User: A cysteine lies amid aromatic side chains on a stretch of β-sheet in this target, an alpha-glucosidase from Flavobacteriaceae, shown here as what may be a single domain. How does an 84-residue minibinder cover that site?

Target sequence: MDESRILNSKMGEYITTARRSKNDWFVGSVMNQKGGVLDIDLNFLEEGKIYEVTFYEDTPETDCKTNPPEAYQIRKAKVKKGDVIKANMAPGGGHCMWIKSE

Starting binder: SQAEILRAFDRNFDIMVRFDDVLERDRDLEEMERILQEARELLEELEGIEVESPLVERFQRFLANYFRAEIDEKEREIEEARNS

Here is the predicted structure of the unmutated complex.
């Protein structure tokens, strides 16, 4: 059964949401102003489990018109309950995590 | 409302999962062409979602950038394969 919740928000400025689907979590973040960094606490994960996360992240380059290869990046890492992720977002950008149970 | 925002994010996540699943099926040139067509259709589905929240609109645009970049890369791969 799926569930969704808001992890962090400030009206007009930013929001982070999380959705659990089966054993996976999806975390999406955006900021309304000129970008920046949000700290995302993974306290919603199940204690004692290791997860593999796929990150969908902004890059420092912002020329969206040409959509250069560095307009986004995908990377993977291991995470567990309580880890804090720094979501770095360019102006007009976002951040997404697909967190898969191993 | 929070519920509307959460539902909008959930629709975006659903399309992203389907998009990534399509990309993982890459096997050969013929399959790459089918993958490209399916990916384009998913991008259209994503861009067709009506959103009222500026924050949700930004997230949708962020994902659309990802979809478009992957589609562009797949197009290049197919073109190179055809010309080799």
């Amino acid at each position: 059964m799926d569930e969704s919740r808001i992890l962090n928000s400030k009206m007009g400025e930013y929001i982070t949401t999380a959705r659990r689907s089966k054993n996976d979590w999806f975390v999406g973040s955006v900021m309304n102003q000129k970008g920046g960094v949000l700290d995302i606490d993974l306290n919603f994960l199940e204690e004692g489990k290791i997860y593999e996360v796929t990150f969908y992240e902004d890059t420092p380059e912002t020329d969206c018109k040409t959509n250069p290869p560095e307009a986004y990046q995908i990377r993977k890492a291991k995470v567990k309950k309580g880890d804090v992720i720094k979501a770095n977002m360019a102006p007009g950008g976002g951040h997404c995590m697909w967190i898969k149970s191993e | 409302s929070q519920a509307e925002i959460l539902r909008a994010f959930d629709r975006n996540f659903d399309i992203m999962v389907r998009f990534d699943d399509v990309l993982e099926r890459d096997r050969d040139l013929e399959e790459m062409e089918r993958i490209l067509q399916e990916a384009r259709e998913l991008l259209e589905e994503l861009e067709g979602i009506e959103v009222e929240s500026p924050l949700v609109e930004r997230f949708q645009r962020f994902l659309a950038n990802y979809f478009r970049a992957e589609i562009d890369e797949k197009e290049r791969e197919i073109e190179e394969a055809r010309n080799s």

Expert: It lays its first and third helices across the sheet, with its Phe13, Met16 and Phe59 meeting at the target's Cys96. Nothing here comes from an assay; all structures and effects on binding are a model's predictions. Each candidate carries replacements in the binder and is compared with the template, the best design so far.

User: The binder's Tyr66 rests against the target's Tyr56, Tyr72 and Ile74. What is the verdict on tryptophan in place of Tyr66?

Expert: Strongly detrimental, by prediction. No reliable binding pose emerges, perhaps because the larger double ring cannot fit among those side chains.

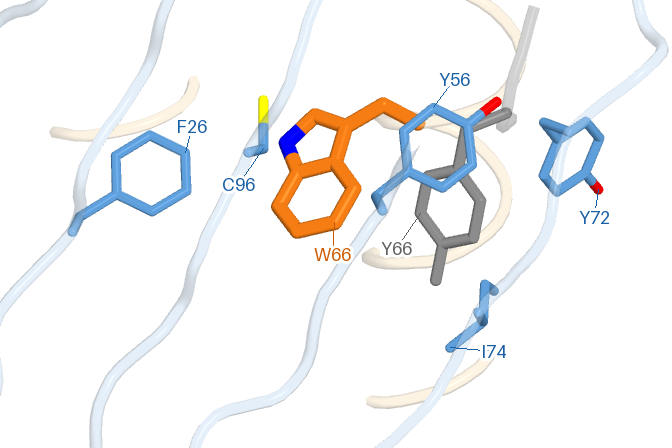
Tryptophan in place of Tyr66 near the target's Tyr56, Tyr72 and Ile74, with the old side chain gray, the new one orange and target residues blue. The close-ups each come from a single predicted structure, whose polar contacts are dashed; a bond that most other predictions lack is treated as absent in the text.

User: The binder's Asp14 forms a salt bridge with the target's Arg19, and its Phe59 covers the target's Gly28, Val30 and Cys96. Could glutamate in place of Asp14, with leucine in place of Phe59, cost it some grip?

Expert: Yes, the predicted grip loosens greatly, and the pose becomes uncertain. Glycine leaves a hollow that a ring may fill better than leucine, but the longer acid could also be responsible.

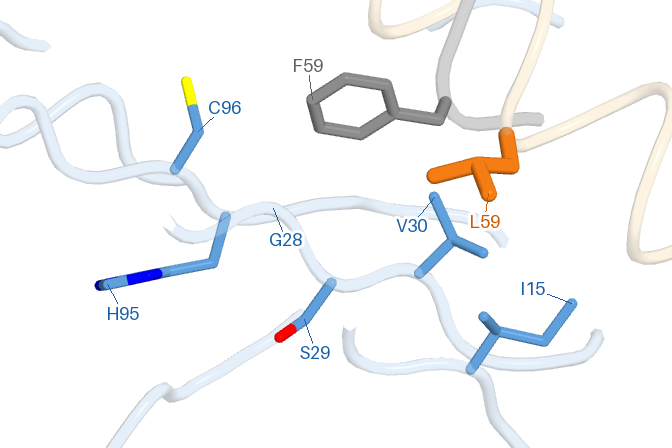
Leucine in place of Phe59, near the target's Gly28, Val30 and Cys96.

User: The binder's Leu55 touches the target's Ile15 and Val30. Predict which way tyrosine in place of Leu55 shifts affinity.

Expert: Upward; predicted affinity rises, and this candidate becomes the template. Tyrosine keeps those contacts, adds the target's Tyr14, and hydrogen-bonds to the target backbone at Lys10 and Gly12. The longer side chain seems to reach surface that leucine leaves uncovered.

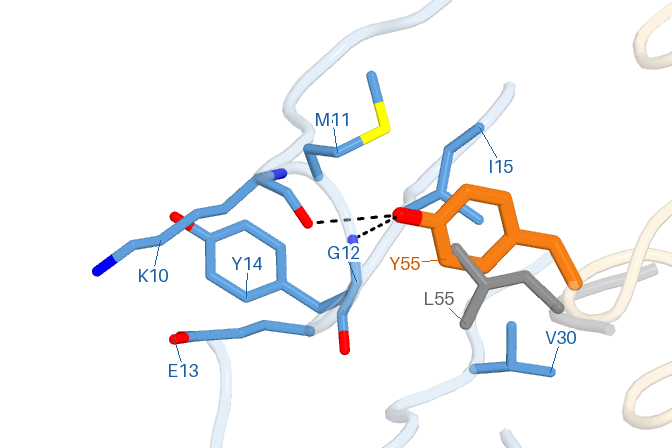
Tyrosine in place of Leu55, with the target's Lys10, Gly12, Tyr14, Ile15 and Val30.

User: The binder's Phe62 lies against the target's Tyr56, Glu57, Gly94 and His95. What is the verdict on histidine in place of Phe62?

Expert: Highly detrimental in the model, which finds no convincing pose. A smaller, more polar ring probably covers this glycine-containing patch less well and costs more to strip of water.

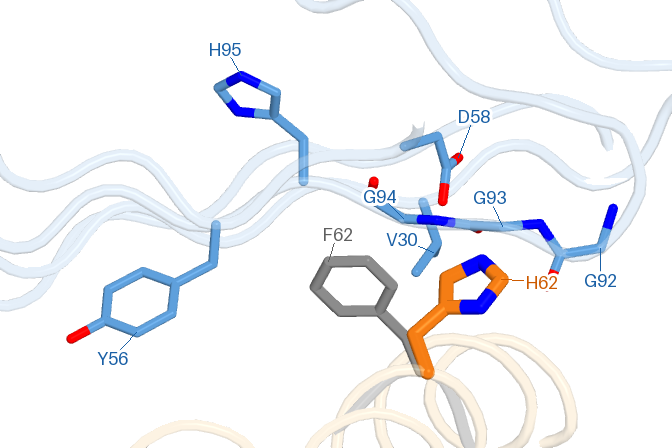
Histidine in place of Phe62, laid onto the template's pose near the target's Tyr56, Gly94 and His95.

User: The binder's Phe13 spans the target's Arg19, Phe26, Val27, Gly28 and Cys96, while its Tyr55 holds the area around the target's Tyr14. Could aspartate in place of Phe13, with alanine in place of Tyr55, weaken the grip?

Expert: Yes, the computed grip is far looser, with no dependable pose. Both replacements remove a ring, and one puts a charge on a largely nonpolar patch, so either could explain it.

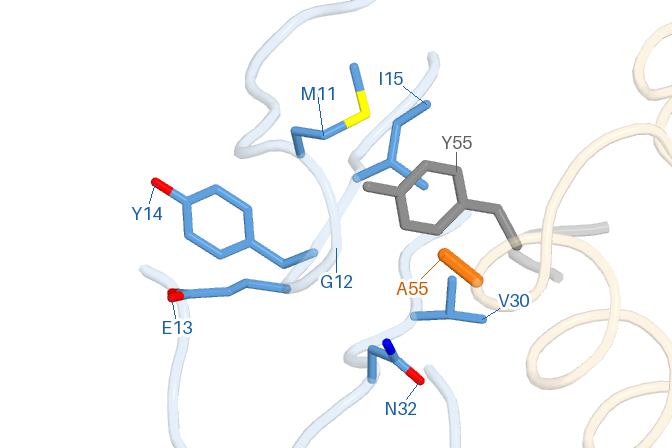
Alanine in place of Tyr55, laid onto the template's pose near the target's Tyr14, Ile15 and Val30.

User: The binder's Glu73 makes no lasting contact with the target. Which way does tryptophan in place of Glu73 move affinity?

Expert: Steeply downward, by prediction, and the binder has no settled placement. Lost contacts cannot explain this; the bulky ring might disturb how the helix approaches the target.

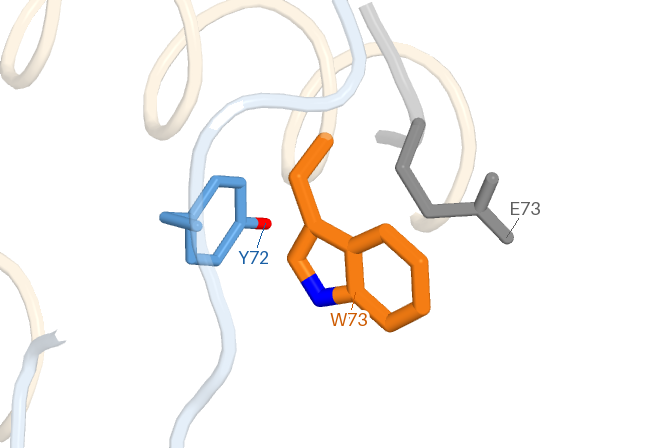
Tryptophan in place of Glu73, laid onto the template's pose beside the target's Tyr72.

User: The binder's Glu70 hydrogen-bonds to the target's Tyr72, and its Phe62 sits by the target's Gly94 and His95. What is the verdict on histidine in place of Phe62 with arginine in place of Glu70?

Expert: Very detrimental, as modelled, though a pose does form. The histidine hydrogen-bonds to the backbone of the target's Tyr56 and touches its Tyr72, Gly94 and His95, while the arginine finds no steady partner. The binder's Arg58 and Asn65 pick up the target's Gly92 and Tyr72, respectively. These gains apparently cannot repay the loss of the phenyl ring and the glutamate's bond.

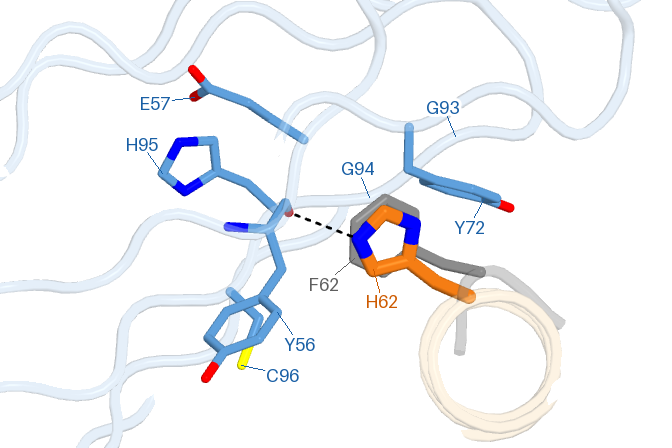
Histidine in place of Phe62, with the target's Tyr56, Tyr72, Gly94 and His95.

User: Could histidine in place of Phe62, at that same patch, cost grip when paired with tryptophan in place of Glu73, which has no regular partner?

Expert: Yes, the expected grip is much weaker, and no trustworthy pose appears. Each replacement is unfavorable alone, and neither rescues the other.

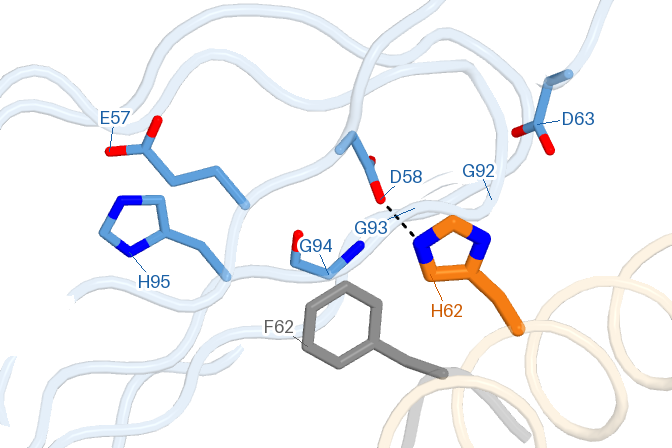
Histidine in place of Phe62, near the target's Gly93, Gly94 and His95.

User: Return to the binder's hydrogen bond from Glu70 to the target's Tyr72. Predict the direction for isoleucine in place of Glu70.

Expert: Downward; affinity likely drops. Isoleucine cannot make that bond and gains no steady contact in exchange. The binder's Asp20 also loses its hydrogen bond and packing with the target's Tyr56, suggesting that the effect spreads to the first helix.

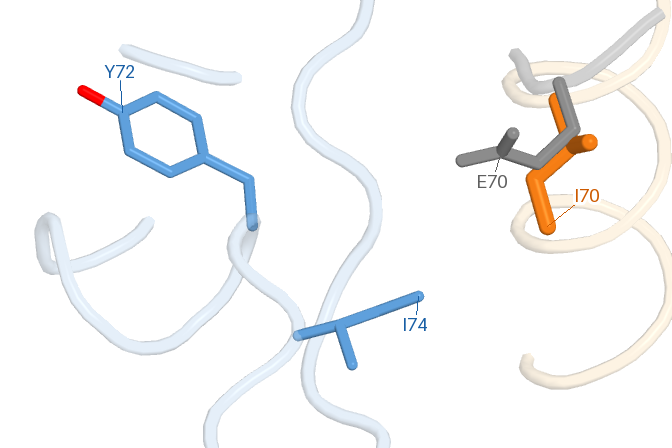
Isoleucine in place of Glu70, near the target's Tyr72 and Ile74.

User: The binder's Phe62 and Tyr66 both touch the target's Tyr56. What is the verdict on histidine in place of Phe62 with isoleucine in place of Tyr66?

Expert: Severely detrimental in the prediction, without a credible pose. The histidine does comparable harm alone, so this says little about the isoleucine.

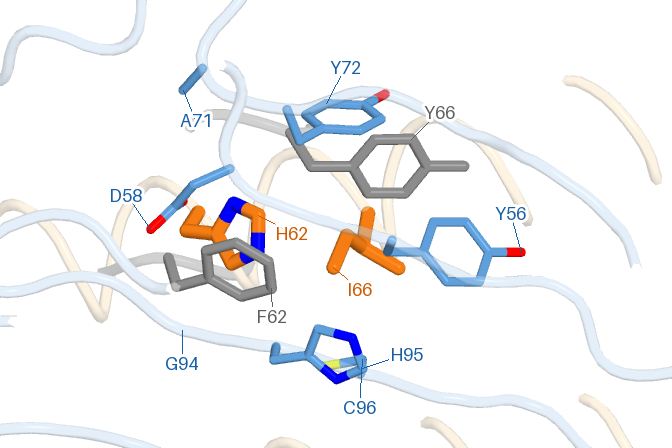
Histidine in place of Phe62 and isoleucine in place of Tyr66, near the target's Tyr56, Tyr72 and His95.

User: Could arginine in place of Glu70, on its own, cost grip where the glutamate bonds to the target's Tyr72?

Expert: Yes, the modelled grip slackens sharply, and the pose is unresolved. The glutamate's bond is gone, and the long arginine may lack room beside the binder's Tyr66, one helical turn away.

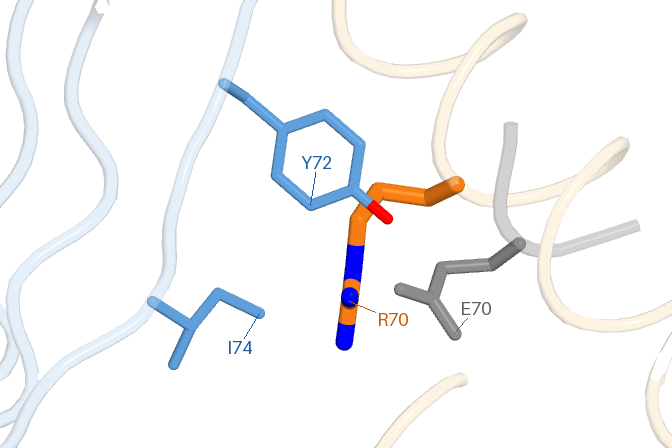
Arginine in place of Glu70, laid onto the template's pose near the target's Tyr72 and Ile74.

User: The binder's Tyr66 contacts the target's Tyr56, Tyr72 and Ile74, while its Glu73 is free. Where does affinity go with isoleucine in place of Tyr66 and tryptophan in place of Glu73?

Expert: Far downward, the model predicts, with no clear pose. The tryptophan is damaging by itself, so the isoleucine's share is again unknown.

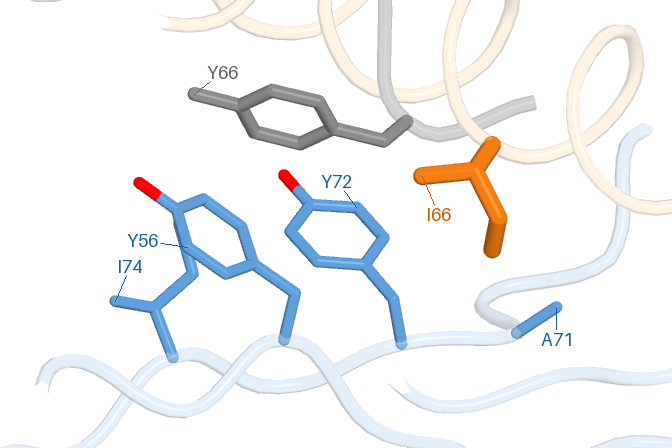
Isoleucine in place of Tyr66, laid onto the template's pose near the target's Tyr56, Tyr72 and Ile74.

User: The binder's Tyr66 and Glu70 both engage the target's Tyr72. What is the verdict on isoleucine in place of Tyr66 with arginine in place of Glu70?

Expert: Beneficial, by prediction, and both replacements join Tyr55 in the template. The isoleucine touches only the target's Tyr72, while the arginine lies along its Tyr72 and Ile74. The binder's Glu73 now hydrogen-bonds to that tyrosine, and its Phe62 gains the target's Gly93. Since arginine alone does badly, the smaller neighbor plausibly makes room for it. Isoleucine is never seen alone, so the credit belongs to the pair.

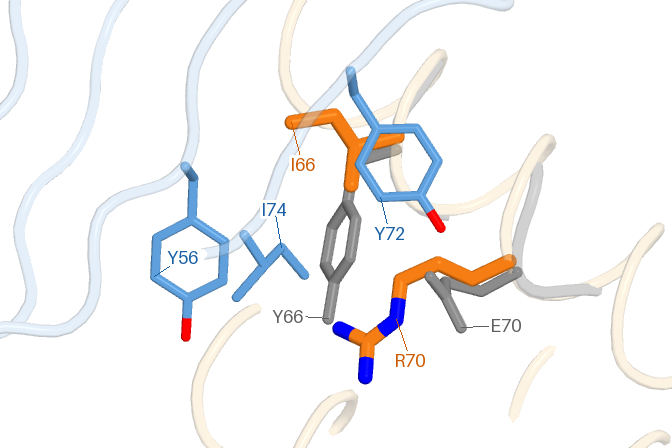
Isoleucine in place of Tyr66 and arginine in place of Glu70, with the target's Tyr56, Tyr72 and Ile74.

User: The binder's Phe13 covers the target's Phe26, Gly28 and Cys96, and its Phe62 the target's Gly93 to His95. Could aspartate in place of Phe13, with isoleucine in place of Phe62, loosen the hold?

Expert: Yes, the predicted hold weakens drastically, leaving no reliable pose. Each helix loses a central ring, probably breaking up the nonpolar cover, though the two effects cannot be separated.

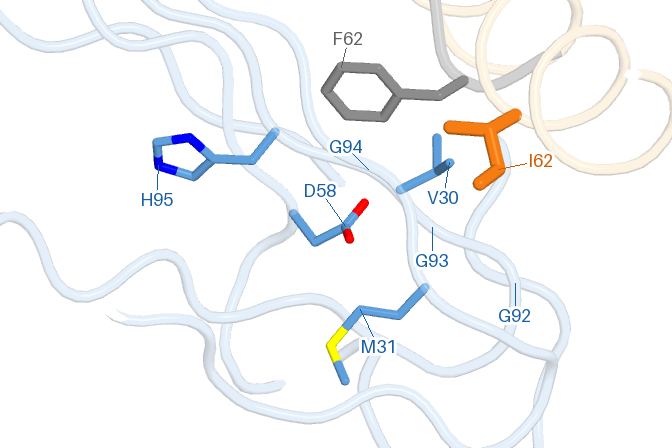
Isoleucine in place of Phe62, laid onto the template's pose near the target's Gly93, Gly94 and His95.

User: The binder's Leu6 nestles against the target's Ser4, Arg5, Ile6 and Thr17, and its Phe9 against the target's Thr17 and Gly28. Predict the shift with isoleucine in place of Leu6 and glutamine in place of Phe9.

Expert: Downward; computed affinity falls a long way. The isoleucine retains only the target's Ile6, and the glutamine hydrogen-bonds to the target's Thr17 but leaves its Gly28. The binder's Ile5 gains the target's Ile15, yet its Asp14 loses the salt bridge, and its Met16 and Asp20 stop packing against the target's Tyr56. The first helix seems less well seated overall.

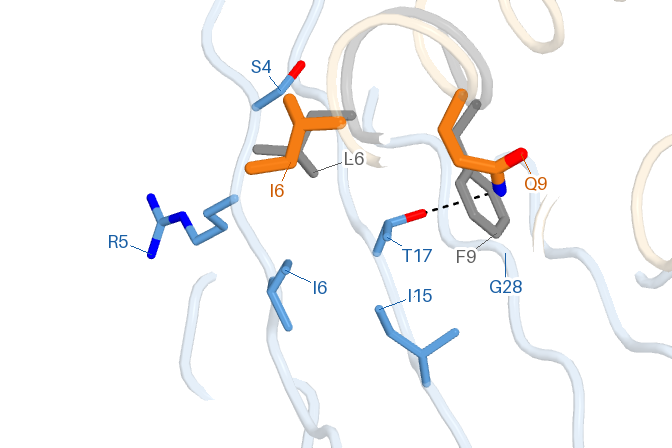
Isoleucine in place of Leu6 and glutamine in place of Phe9, with the target's Ile6, Thr17 and Gly28.

User: The binder's Asp20 hydrogen-bonds to the target's Tyr56, which its Phe62 also touches, along with the target's Glu57 and Gly93 to His95. What is the verdict on glutamate in place of Asp20 with leucine in place of Phe62?

Expert: Markedly detrimental, as computed. Glutamate keeps the bond and reaches the target's Phe26 and Trp98, but leucine holds only the target's Gly94 and His95. Despite some gains elsewhere, the binder's Phe9 and Phe13 leave the target's Gly28, and Phe13 also leaves its Cys96. Thinner central packing is a likely cause, and either replacement may contribute.

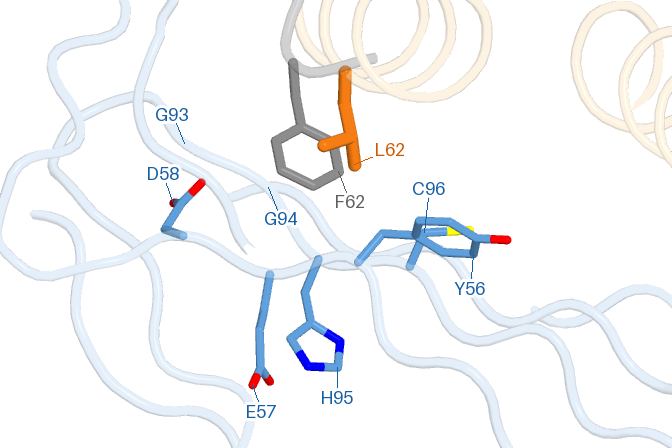
Leucine in place of Phe62, near the target's Tyr56, Gly94 and His95.

User: The binder's Val17 touches the target's Phe26 and Trp98, and its Tyr55 bonds to the target backbone at Lys10 and Gly12. Could arginine in place of Val17, with phenylalanine in place of Tyr55, cost some grip?

Expert: No, the predicted grip tightens, and this candidate becomes the template. Arginine keeps both aromatic partners, which suit its long chain and flat, charged tip. Phenylalanine gives up the hydrogen bonds but packs against the target's Glu13, Tyr14, Ile15 and Val30, suggesting that the ring matters more than the hydroxyl. The binder's Glu73 adds packing with the target's Tyr72, while its Phe9 leaves the target's Gly28, and its Asp14 salt bridge and Asp10 backbone bond to the target's Arg19 disappear. Neither replacement can be credited alone.

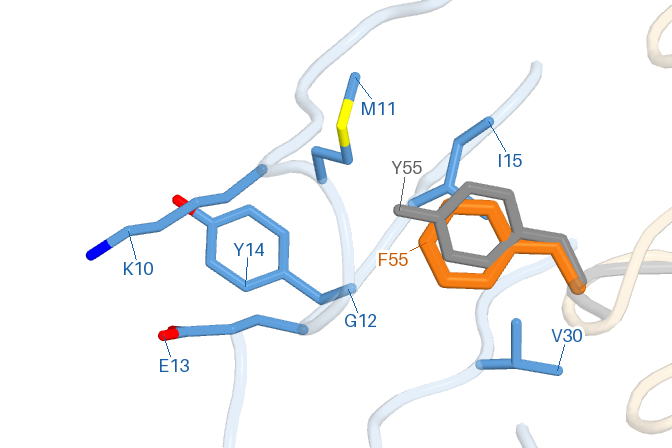
Phenylalanine in place of Tyr55, with the target's Glu13, Tyr14, Ile15 and Val30.

User: The binder's Leu6 contacts the target's Ser4 to Ile6 and Thr17, while its Asp72 has no steady partner. Which way does affinity move with tyrosine in place of Leu6 and glutamate in place of Asp72?

Expert: Downward, with a large predicted drop. The tyrosine loses the target's Thr17, and the glutamate stays out of contact. The binder's Phe55 gains the target's Gly12, but its Glu73 stops packing against the target's Tyr72. Leucine may fit its niche better, though these small changes do not fully explain the drop.

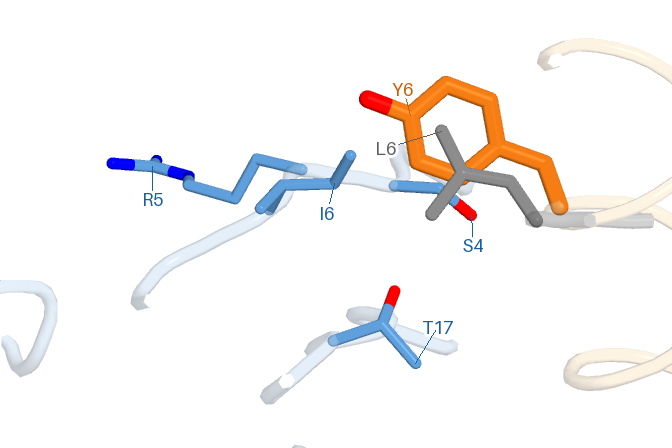
Tyrosine in place of Leu6, with the target's Ser4, Arg5, Ile6 and Thr17.

User: Which design is best overall, and what does this target want?

Expert: The best carries arginine in place of Val17, phenylalanine in place of Leu55, isoleucine in place of Tyr66 and arginine in place of Glu70. It is predicted to bind far better than the starting design, with a confidently modelled interface.

Final binder: SQAEILRAFDRNFDIMRRFDDVLERDRDLEEMERILQEARELLEELEGIEVESPFVERFQRFLANIFRARIDEKEREIEEARNS

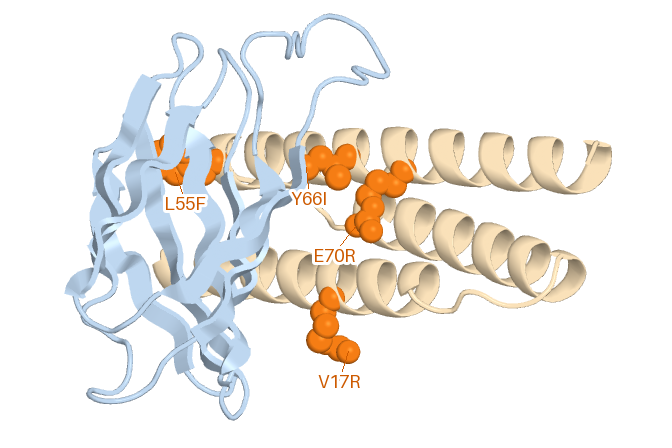
The final complex, with the target pale blue, the binder pale orange and the side chains that differ from the start as orange spheres.

The predictions favor a nonpolar, aromatic center: the binder's Phe13 and Phe59 over the target's Gly28 and Cys96, and its Phe62 against the target's Tyr56 and Gly93 to His95. They also favor a ring at binder position 55, reaching the target's Tyr14, and keeping the binder's Leu6 and Phe9 by the target's Thr17. Of these, only positions 55 and 62 are tested singly.

Around that center, the favored design pairs its Asp10 with the target's Arg19, bonds its Asp20 to the target's Tyr56, and lays its Arg17 against the target's Phe26 and Trp98. At the target's Tyr72, the predictions favor the binder's compact Ile66 and long Arg70 together, with Glu73 supplying a hydrogen bond. They argue against tryptophan at binder positions 66 or 73, arginine at 70 while Tyr66 remains, and trading the central phenylalanines for smaller or more polar side chains.